The starting design is a nanobody (VHH) of 121 residues, modelled against a bacterial transcriptional regulator of the TetR family. All structures and effects on binding described here are computed, not measured.

Target sequence: MTDKPYHHGNLRTELIEAGIDILNTEGLKGFSLRKVAAKCGVSHTAPYSHFRDIDALIMAMSEHVTNQFVESLSLFETGKANEEDAVLIIGKAYINFFKEHPPYFQFLFYHSGININLDKEDSQDYPPFAIFQKTAFDMFEKKGYKRESFPERLASLWSVVHGIVALLTNPNIKYSGDWQKVFQNIIK

Starting nanobody sequence: QVQLQESGGGVVGPGGSLRLACAFSGRIELILAVAWFRQTPGEERDFVAAIGLLSGKISYGDFVEGRFTITRDNAKNTVNLQMNFLKPEDTADYYCAAAILEPYYGIKLYWGQGTQVTVSS

Folding the sequences together gives this model.
Amino acid sequence: MTDKPYHHGNLRTELIEAGIDILNTEGLKGFSLRKVAAKCGVSHTAPYSHFRDIDALIMAMSEHVTNQFVESLSLFETGKANEEDAVLIIGKAYINFFKEHPPYFQFLFYHSGININLDKEDSQDYPPFAIFQKTAFDMFEKKGYKRESFPERLASLWSVVHGIVALLTNPNIKYSGDWQKVFQNIIK
Amino acid sequence: QVQLQESGGGVVGPGGSLRLACAFSGRIELILAVAWFRQTPGEERDFVAAIGLLSGKISYGDFVEGRFTITRDNAKNTVNLQMNFLKPEDTADYYCAAAILEPYYGIKLYWGQGTQVTVSS
Repeated sequence: MTDKPYHHGNLRTELIEAGIDILNTEGLKGFSLRKVAAKCGVSHTAPYSHFRDIDALIMAMSEHVTNQFVESLSLFETGKANEEDAVLIIGKAYINFFKEHPPYFQFLFYHSGININLDKEDSQDYPPFAIFQKTAFDMFEKKGYKRESFPERLASLWSVVHGIVALLTNPNIKYSGDWQKVFQNIIK
Repeated sequence: QVQLQESGGGVVGPGGSLRLACAFSGRIELILAVAWFRQTPGEERDFVAAIGLLSGKISYGDFVEGRFTITRDNAKNTVNLQMNFLKPEDTADYYCAAAILEPYYGIKLYWGQGTQVTVSS
């Protein structure tokens, strides 16, 4: 029993989670507020008290996943430990987040429409990547790497983390080991 | 702007227990996570525990070894640290911190004033 306290059967959150599952399973063509309501066991008018239309629900789904992702990254940042450890910690947080929420990976990267521009050095539109980038760049600076190499080094680091998550969330790929250990072995 | 106030520190014998509280106020909607750190004189702050305010997910520092428990009281906007089986090496100033996402600067910690814990032998 590792459940956090469930705060009074929040229908809005239930609709969001159901929406993610339905969008992943049926794609945009099969996605409707009616199906989301049915999955939650409520009347098909109930979602309209929370979401004006289907685009509002999809936006809320994206915000819900993104906010939890940002939170997960913040929980693993030590800030006080070794700067060298900061990249290991944030990469483990990335992996752990999608290990605990496999449907969020498919939704986020294939259905939500997020934009990540690896050529951009000064700002990112997607907050989890902005956090990842800043953490990596701070470490690269302390190691004395040339600034010209930062984008390629970031792309390399992200490839490792993102690739592991792509493998662990793919239902056609089985591995009983610890992906956190795999990550640690690769970057050491 | 976010305000943090720690309480519950004090003096206890080895093996004893203390409960620290961190009350947060102001723009609490900006807070991603609340964390506890500790610091002994002349050393850097050491991570103790954190709890995510959205998910309730918890992280502990390695030295905790199951002795401390972090919890949140949503109604009171407080985060508590129950410390059991205290050892003399747990003597430190304990600080509460709020993690907030700042645009273009990443995660930033905002600190309380601290509360002293002394485990006397």

Residues are numbered sequentially along each chain, not by an antibody scheme. The nanobody sits on a largely helical surface. Its CDR2 residues Leu53, Leu54 and Ser55 make backbone hydrogen bonds to target Glu71, which also bonds to the Ser55 side chain. Nearby, binder Lys57 lies against target Leu75 and forms a salt bridge with Glu100. In CDR1, Leu32 rests on target Val70 and Ser74, and Ala33 on Leu75. In CDR3, Leu101 and Ile107 meet target Ile131, Ile107 also touches Ser74, and Tyr104 reaches Ser123.

Each variant is built on and compared with the parent sequence, meaning the best design up to that point.

## Variant 1: Ala50Ser

Ala50Ser, in CDR2, ranks far worse than the parent sequence and is discarded. Ala50 only grazes target Leu75, and with serine in its place the nanobody cannot be placed reliably on the target. A hydroxyl may be costly to bury beside a hydrophobic side chain, but the faint original contact does not explain so large an effect.

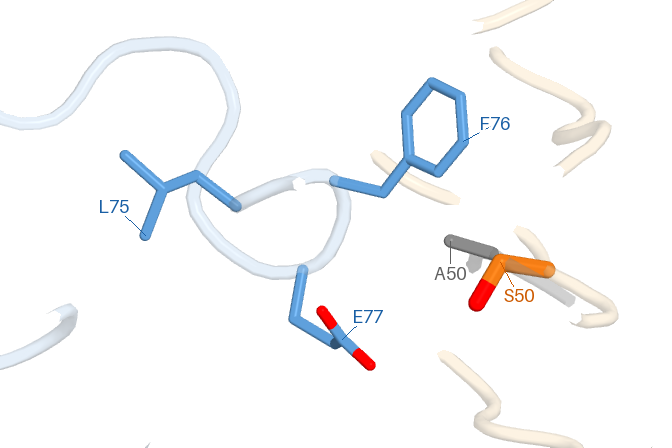
Ala50Ser with target Leu75, Phe76 and Glu77, with the old side chain in gray, the new one in orange and target residues in blue. Throughout, dashed lines are the polar contacts of just the one model drawn; the text goes by what most predictions agree on, which may be fewer bonds.

## Variant 2: Ile51Tyr and Leu109Trp

Together, Ile51Tyr in CDR2 and Leu109Trp in CDR3 are expected to reduce affinity, and neither is kept. Position 51 loses its marginal contact with target Leu75. Trp109 settles against target Thr78, whereas the leucine has no consistent partner. Either aromatic ring could be awkward to accommodate, and their effects cannot be separated here.

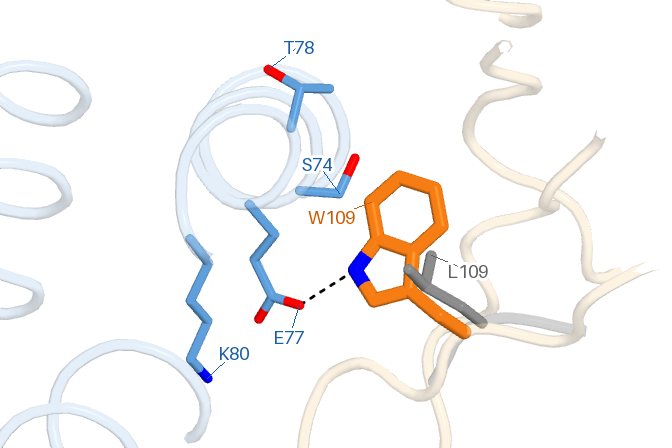
Leu109Trp with target Ser74, Glu77, Thr78 and Lys80.

## Variant 3: Gly52His

With Gly52His in CDR2, the design ranks far worse, so glycine stays. Gly52 lies just within reach of target Glu71 and Leu75, while the histidine variant has no dependable binding geometry. Position 52 directly precedes the stretch that hydrogen-bonds to Glu71, so a ring here may crowd the target or distort the loop.

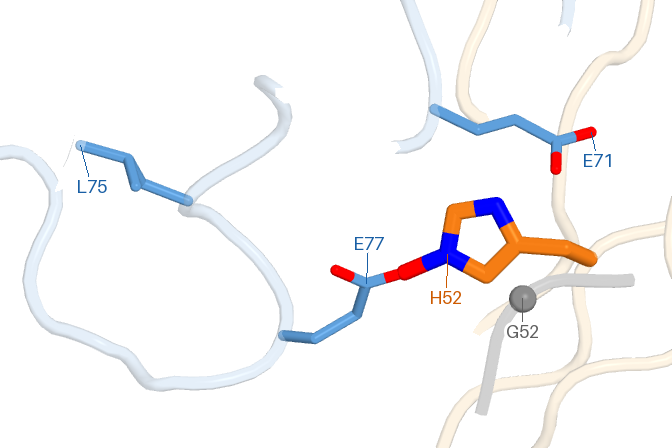
Gly52His with target Glu71, Leu75 and Glu77.

## Variant 4: Leu32Lys

The CDR1 mutation Leu32Lys leaves the ranking essentially unchanged and is not adopted. Lysine lies against target Val70 and Ser74, just as leucine does. Its methylene chain probably supplies a similar nonpolar surface while the charged tip remains in water.

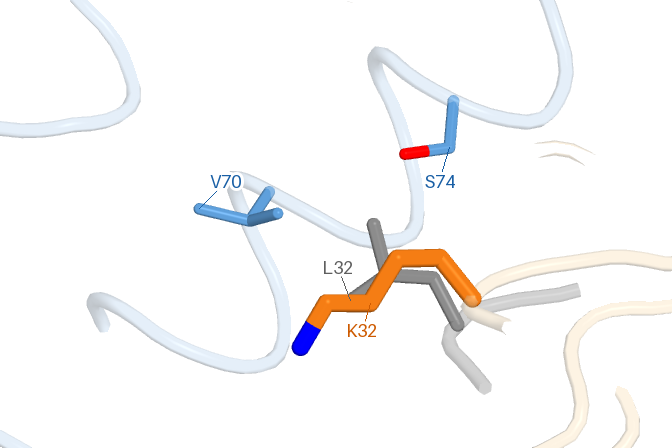
Leu32Lys with target Val70 and Ser74.

## Variant 5: Lys57Trp

Lys57Trp, in CDR2, ranks worse, and the parent sequence stands. Tryptophan keeps the contact with target Leu75, adds packing against Ser72 and His101, and hydrogen-bonds to His101, but the salt bridge to Glu100 is gone. Neighbouring contacts also shift: binder Ala50 closes on target Leu75, and Ser55 replaces Leu54 against target Gln68. The new contacts apparently do not make up for the lost charge pair and the rearrangement.

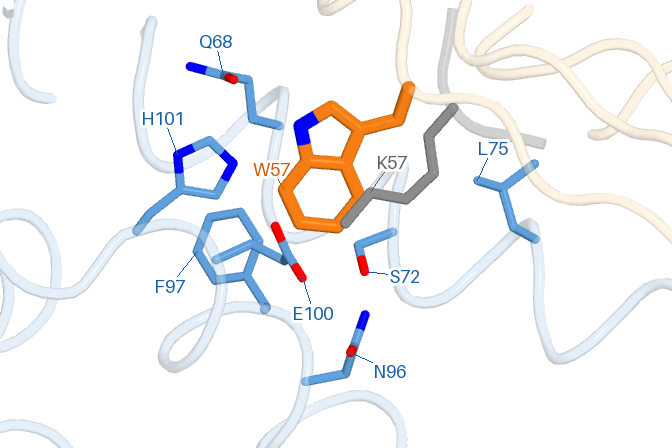
Lys57Trp with surrounding target residues, including Ser72, Leu75, Glu100 and His101.

## Variant 6: Tyr104Asp

Tyr104Asp, in CDR3, is expected to enhance affinity and enters the parent sequence. Where tyrosine rests on target Ser123, aspartate lies against Lys134 and forms a salt bridge with it. The adjacent binder residue, Tyr105, also gains contacts with target Ser123, Pro127 and Ala130. The benefit may come from the complementary charge, from better seating of Tyr105, or from both.

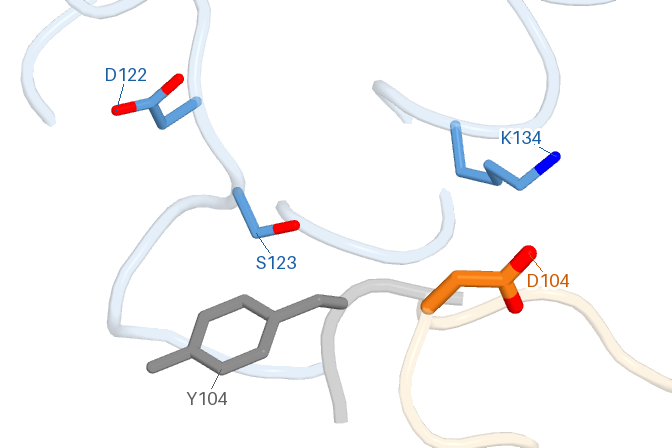
Tyr104Asp with target Asp122, Ser123 and Lys134.

## Variant 7: Tyr105Trp

The variant carrying Tyr105Trp in CDR3 ranks about level with the parent sequence, so tyrosine is retained. Both rings cover target Ser123, Pro127, Ala130 and Ile131, and tryptophan extends to Lys134 as well. This mostly nonpolar patch seems to accept either aromatic residue, with no evident reward for the larger one.

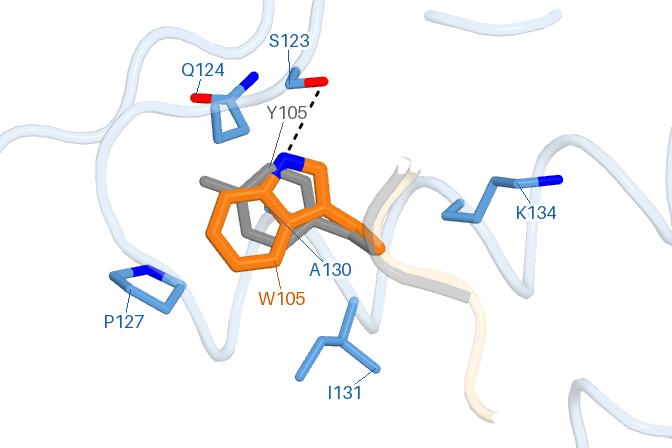
Tyr105Trp with target Ser123, Gln124, Pro127, Ala130, Ile131 and Lys134.

## Variant 8: Gly106Arg and Ile107Phe

Combining Gly106Arg and Ile107Phe in CDR3 gives a design that ranks better, and both mutations are carried forward. Gly106 only brushes target Lys134, whereas arginine reaches Asp138 and forms a salt bridge. Phe107 preserves the isoleucine's contacts with target Ser74, Glu77 and Ile131 and adds Val70 and Leu73, suggesting that the ring fills a hydrophobic recess more completely.

In exchange, binder Asp104 loses its packing and salt bridge with target Lys134, and Tyr105 leaves target Ser123. The new interactions appear to outweigh these losses, although the gain cannot be assigned to either mutation alone.

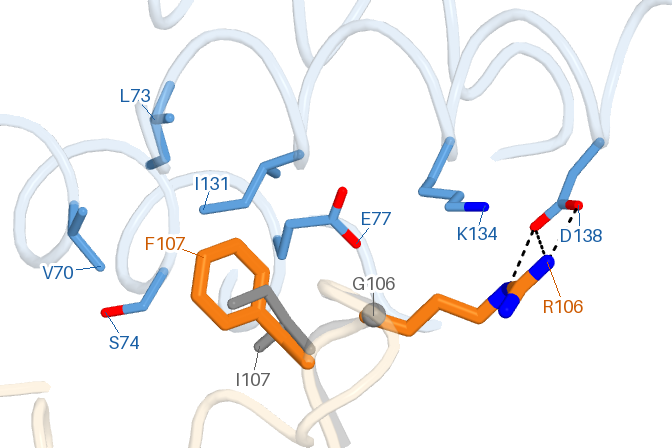
Gly106Arg and Ile107Phe with target Val70, Leu73, Ser74, Glu77, Ile131, Lys134 and Asp138.

## Variant 9: Leu109Gly

Reduced affinity is expected for Leu109Gly in CDR3, which is set aside. The leucine's glancing contact with target Thr78 disappears, and binder Phe107 no longer reaches target Val70. Because Leu109 makes so little direct contact, the penalty may be indirect, with a flexible glycine loosening the loop that positions Phe107.

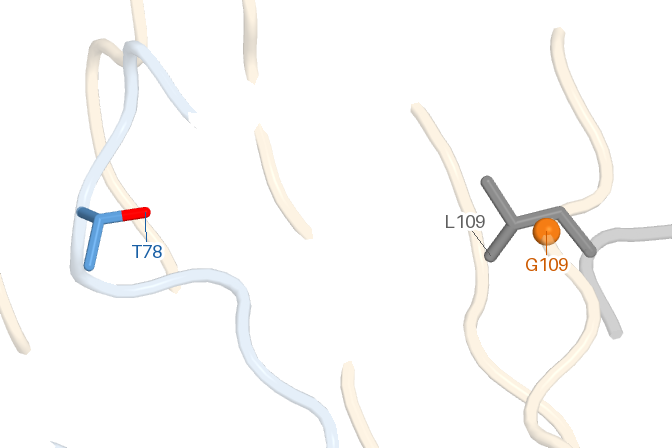
Leu109Gly with target Thr78.

## Variant 10: Leu101Arg

Leu101Arg, also in CDR3, ranks far worse and is rejected. Leucine makes a hydrophobic contact with target Ile131, and the arginine variant yields no trustworthy model of the complex. A likely reason is that a long, charged side chain is hard to fit and to keep hydrated against this nonpolar surface.

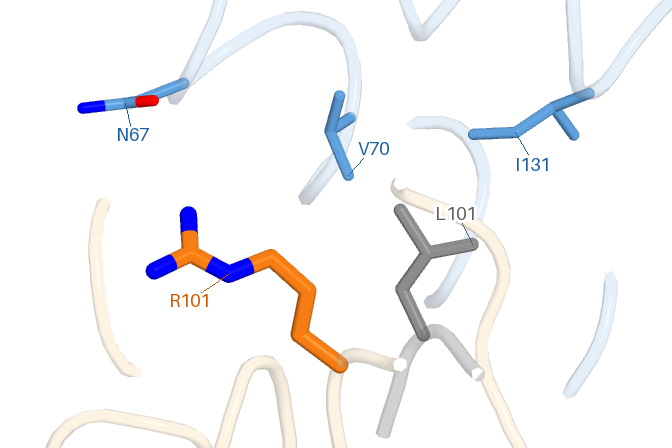
Leu101Arg, overlaid on the pose of the parent sequence, with target Asn67, Val70 and Ile131.

## Variant 11: Ser55Gly and Phe107Lys

When Ser55Gly in CDR2 is paired with Phe107Lys in CDR3, the design ranks far worse, and both mutations are dropped. In the parent sequence, Ser55 hydrogen-bonds to target Glu71, and Phe107 sits among target Val70, Leu73, Ser74, Glu77 and Ile131. The variant's placement is too uncertain for contacts to be assigned. Glycine removes a bonding hydroxyl and lysine brings charge to a partly hydrophobic site, so either or both could be responsible.

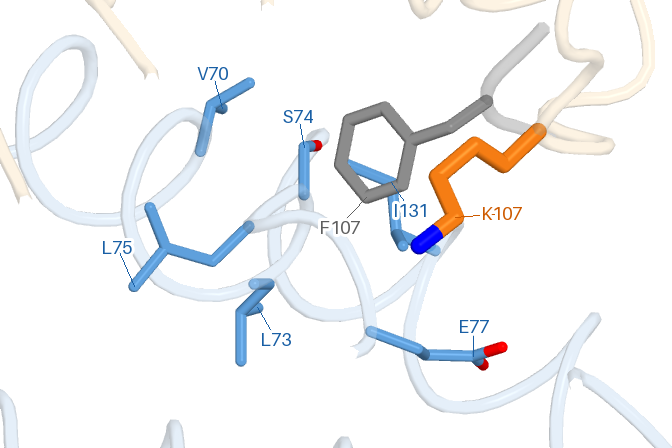
Phe107Lys with target Val70, Leu73, Ser74, Leu75, Glu77 and Ile131.

## Variant 12: Phe107Leu

Phe107Leu is expected to reduce affinity, so CDR3 keeps its phenylalanine. Leucine still meets target Leu73, Ser74, Glu77 and Ile131 but falls short of Val70. Since both side chains are hydrophobic, this single mutation suggests that the reach or flat shape of the ring matters too.

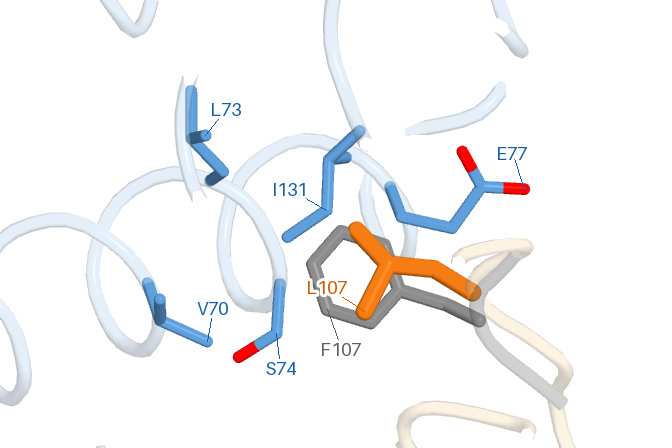
Phe107Leu with target Val70, Leu73, Ser74, Glu77 and Ile131.

## Variant 13: Ala33Val

Ala33Val, in CDR1, ranks better and becomes part of the parent sequence. Valine maintains the alanine's contact with target Leu75 and also presses against Ser74. Its small branched side chain plausibly fills spare room along the helix without displacing its neighbours.

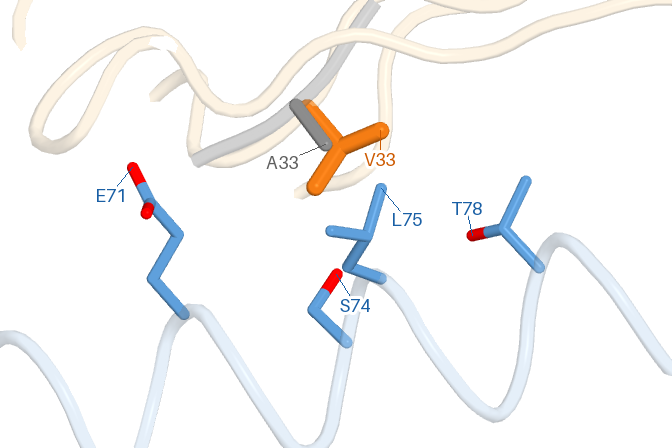
Ala33Val with target Glu71, Ser74, Leu75 and Thr78.

## Variant 14: Ala50Leu and Phe107Leu

The pairing of Ala50Leu in CDR2 with Phe107Leu in CDR3 ranks worse and is not retained. Ala50 only skims target Leu75 and Thr78. Leu50 makes fuller contact with Thr78, but binder framework residue Phe47 loses its own contact there. Leu107 keeps target Ser74 while giving up Val70, Leu73, Glu77 and Ile131. Phe107Leu is already unfavorable alone in variant 12, so Ala50Leu evidently fails to rescue it, but its own effect remains unknown.

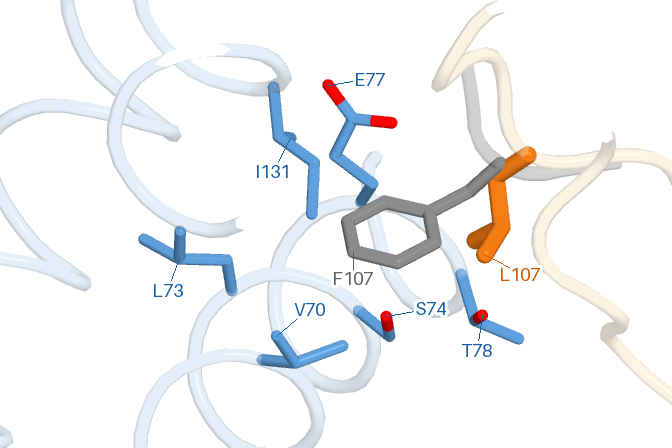
Phe107Leu with target Val70, Leu73, Ser74, Glu77, Thr78 and Ile131.

## Variant 15: Leu53Met

Little change in affinity is predicted for Leu53Met in CDR2, and leucine remains. Both residues hydrogen-bond to target Glu71 through the backbone, which probably explains why exchanging one nonpolar side chain for another of similar size matters so little.

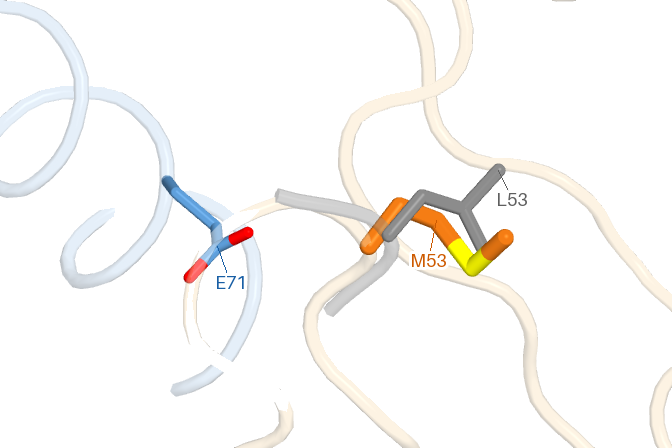
Leu53Met with target Glu71.

## The final design and the target's preferences

The best design overall is variant 13, which carries Ala33Val, Tyr104Asp, Gly106Arg and Ile107Phe. It ranks far better than the starting design, and its interface is predicted with confidence.

Final nanobody sequence: QVQLQESGGGVVGPGGSLRLACAFSGRIELILVVAWFRQTPGEERDFVAAIGLLSGKISYGDFVEGRFTITRDNAKNTVNLQMNFLKPEDTADYYCAAAILEPDYRFKLYWGQGTQVTVSS

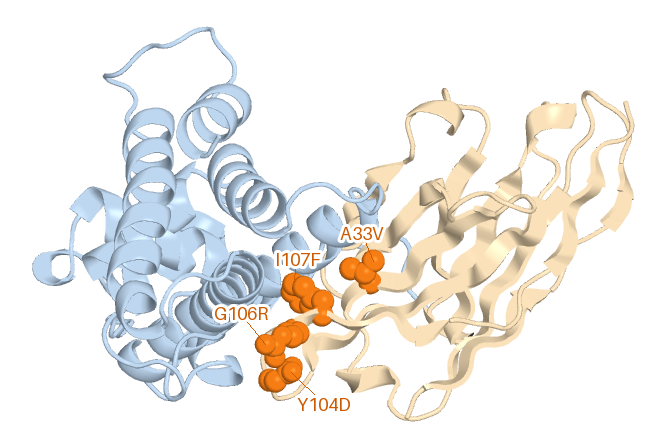
The final complex, with the target in pale blue, the nanobody in pale orange and the side chains that differ from the start as orange spheres.

The predictions favor a binder with a closely fitted hydrophobic core to its interface. Phenylalanine at binder position 107 spans target Val70, Leu73 and Ile131 and is preferred to leucine. Leu101 and an aromatic residue at 105 add to the cover over target Ile131, while valine at 33 suits target Ser74 and Leu75 better than alanine does. Framework residues Phe37 and Phe47 extend the interface around target Thr78.

Around this core, the favored contacts are polar. The backbone of binder residues 53 to 55 and the Ser55 hydroxyl hold target Glu71, and positive side chains at 57 and 106 pair with target Glu100 and Asp138, respectively. Aspartate is preferred to tyrosine at 104 when introduced, although its salt bridge is absent from the final model. Binder positions 32 and 53 appear more permissive, accepting lysine and methionine, respectively.

The predictions argue most strongly against serine at binder position 50, histidine in place of Gly52, arginine at 101, and the combination of glycine at 55 with lysine at 107. They also disfavor trading Lys57 for tryptophan or trimming Leu109 to glycine. Ala50, Gly52 and Leu109 hardly contact the target, so light contact alone does not mark a position as free to change.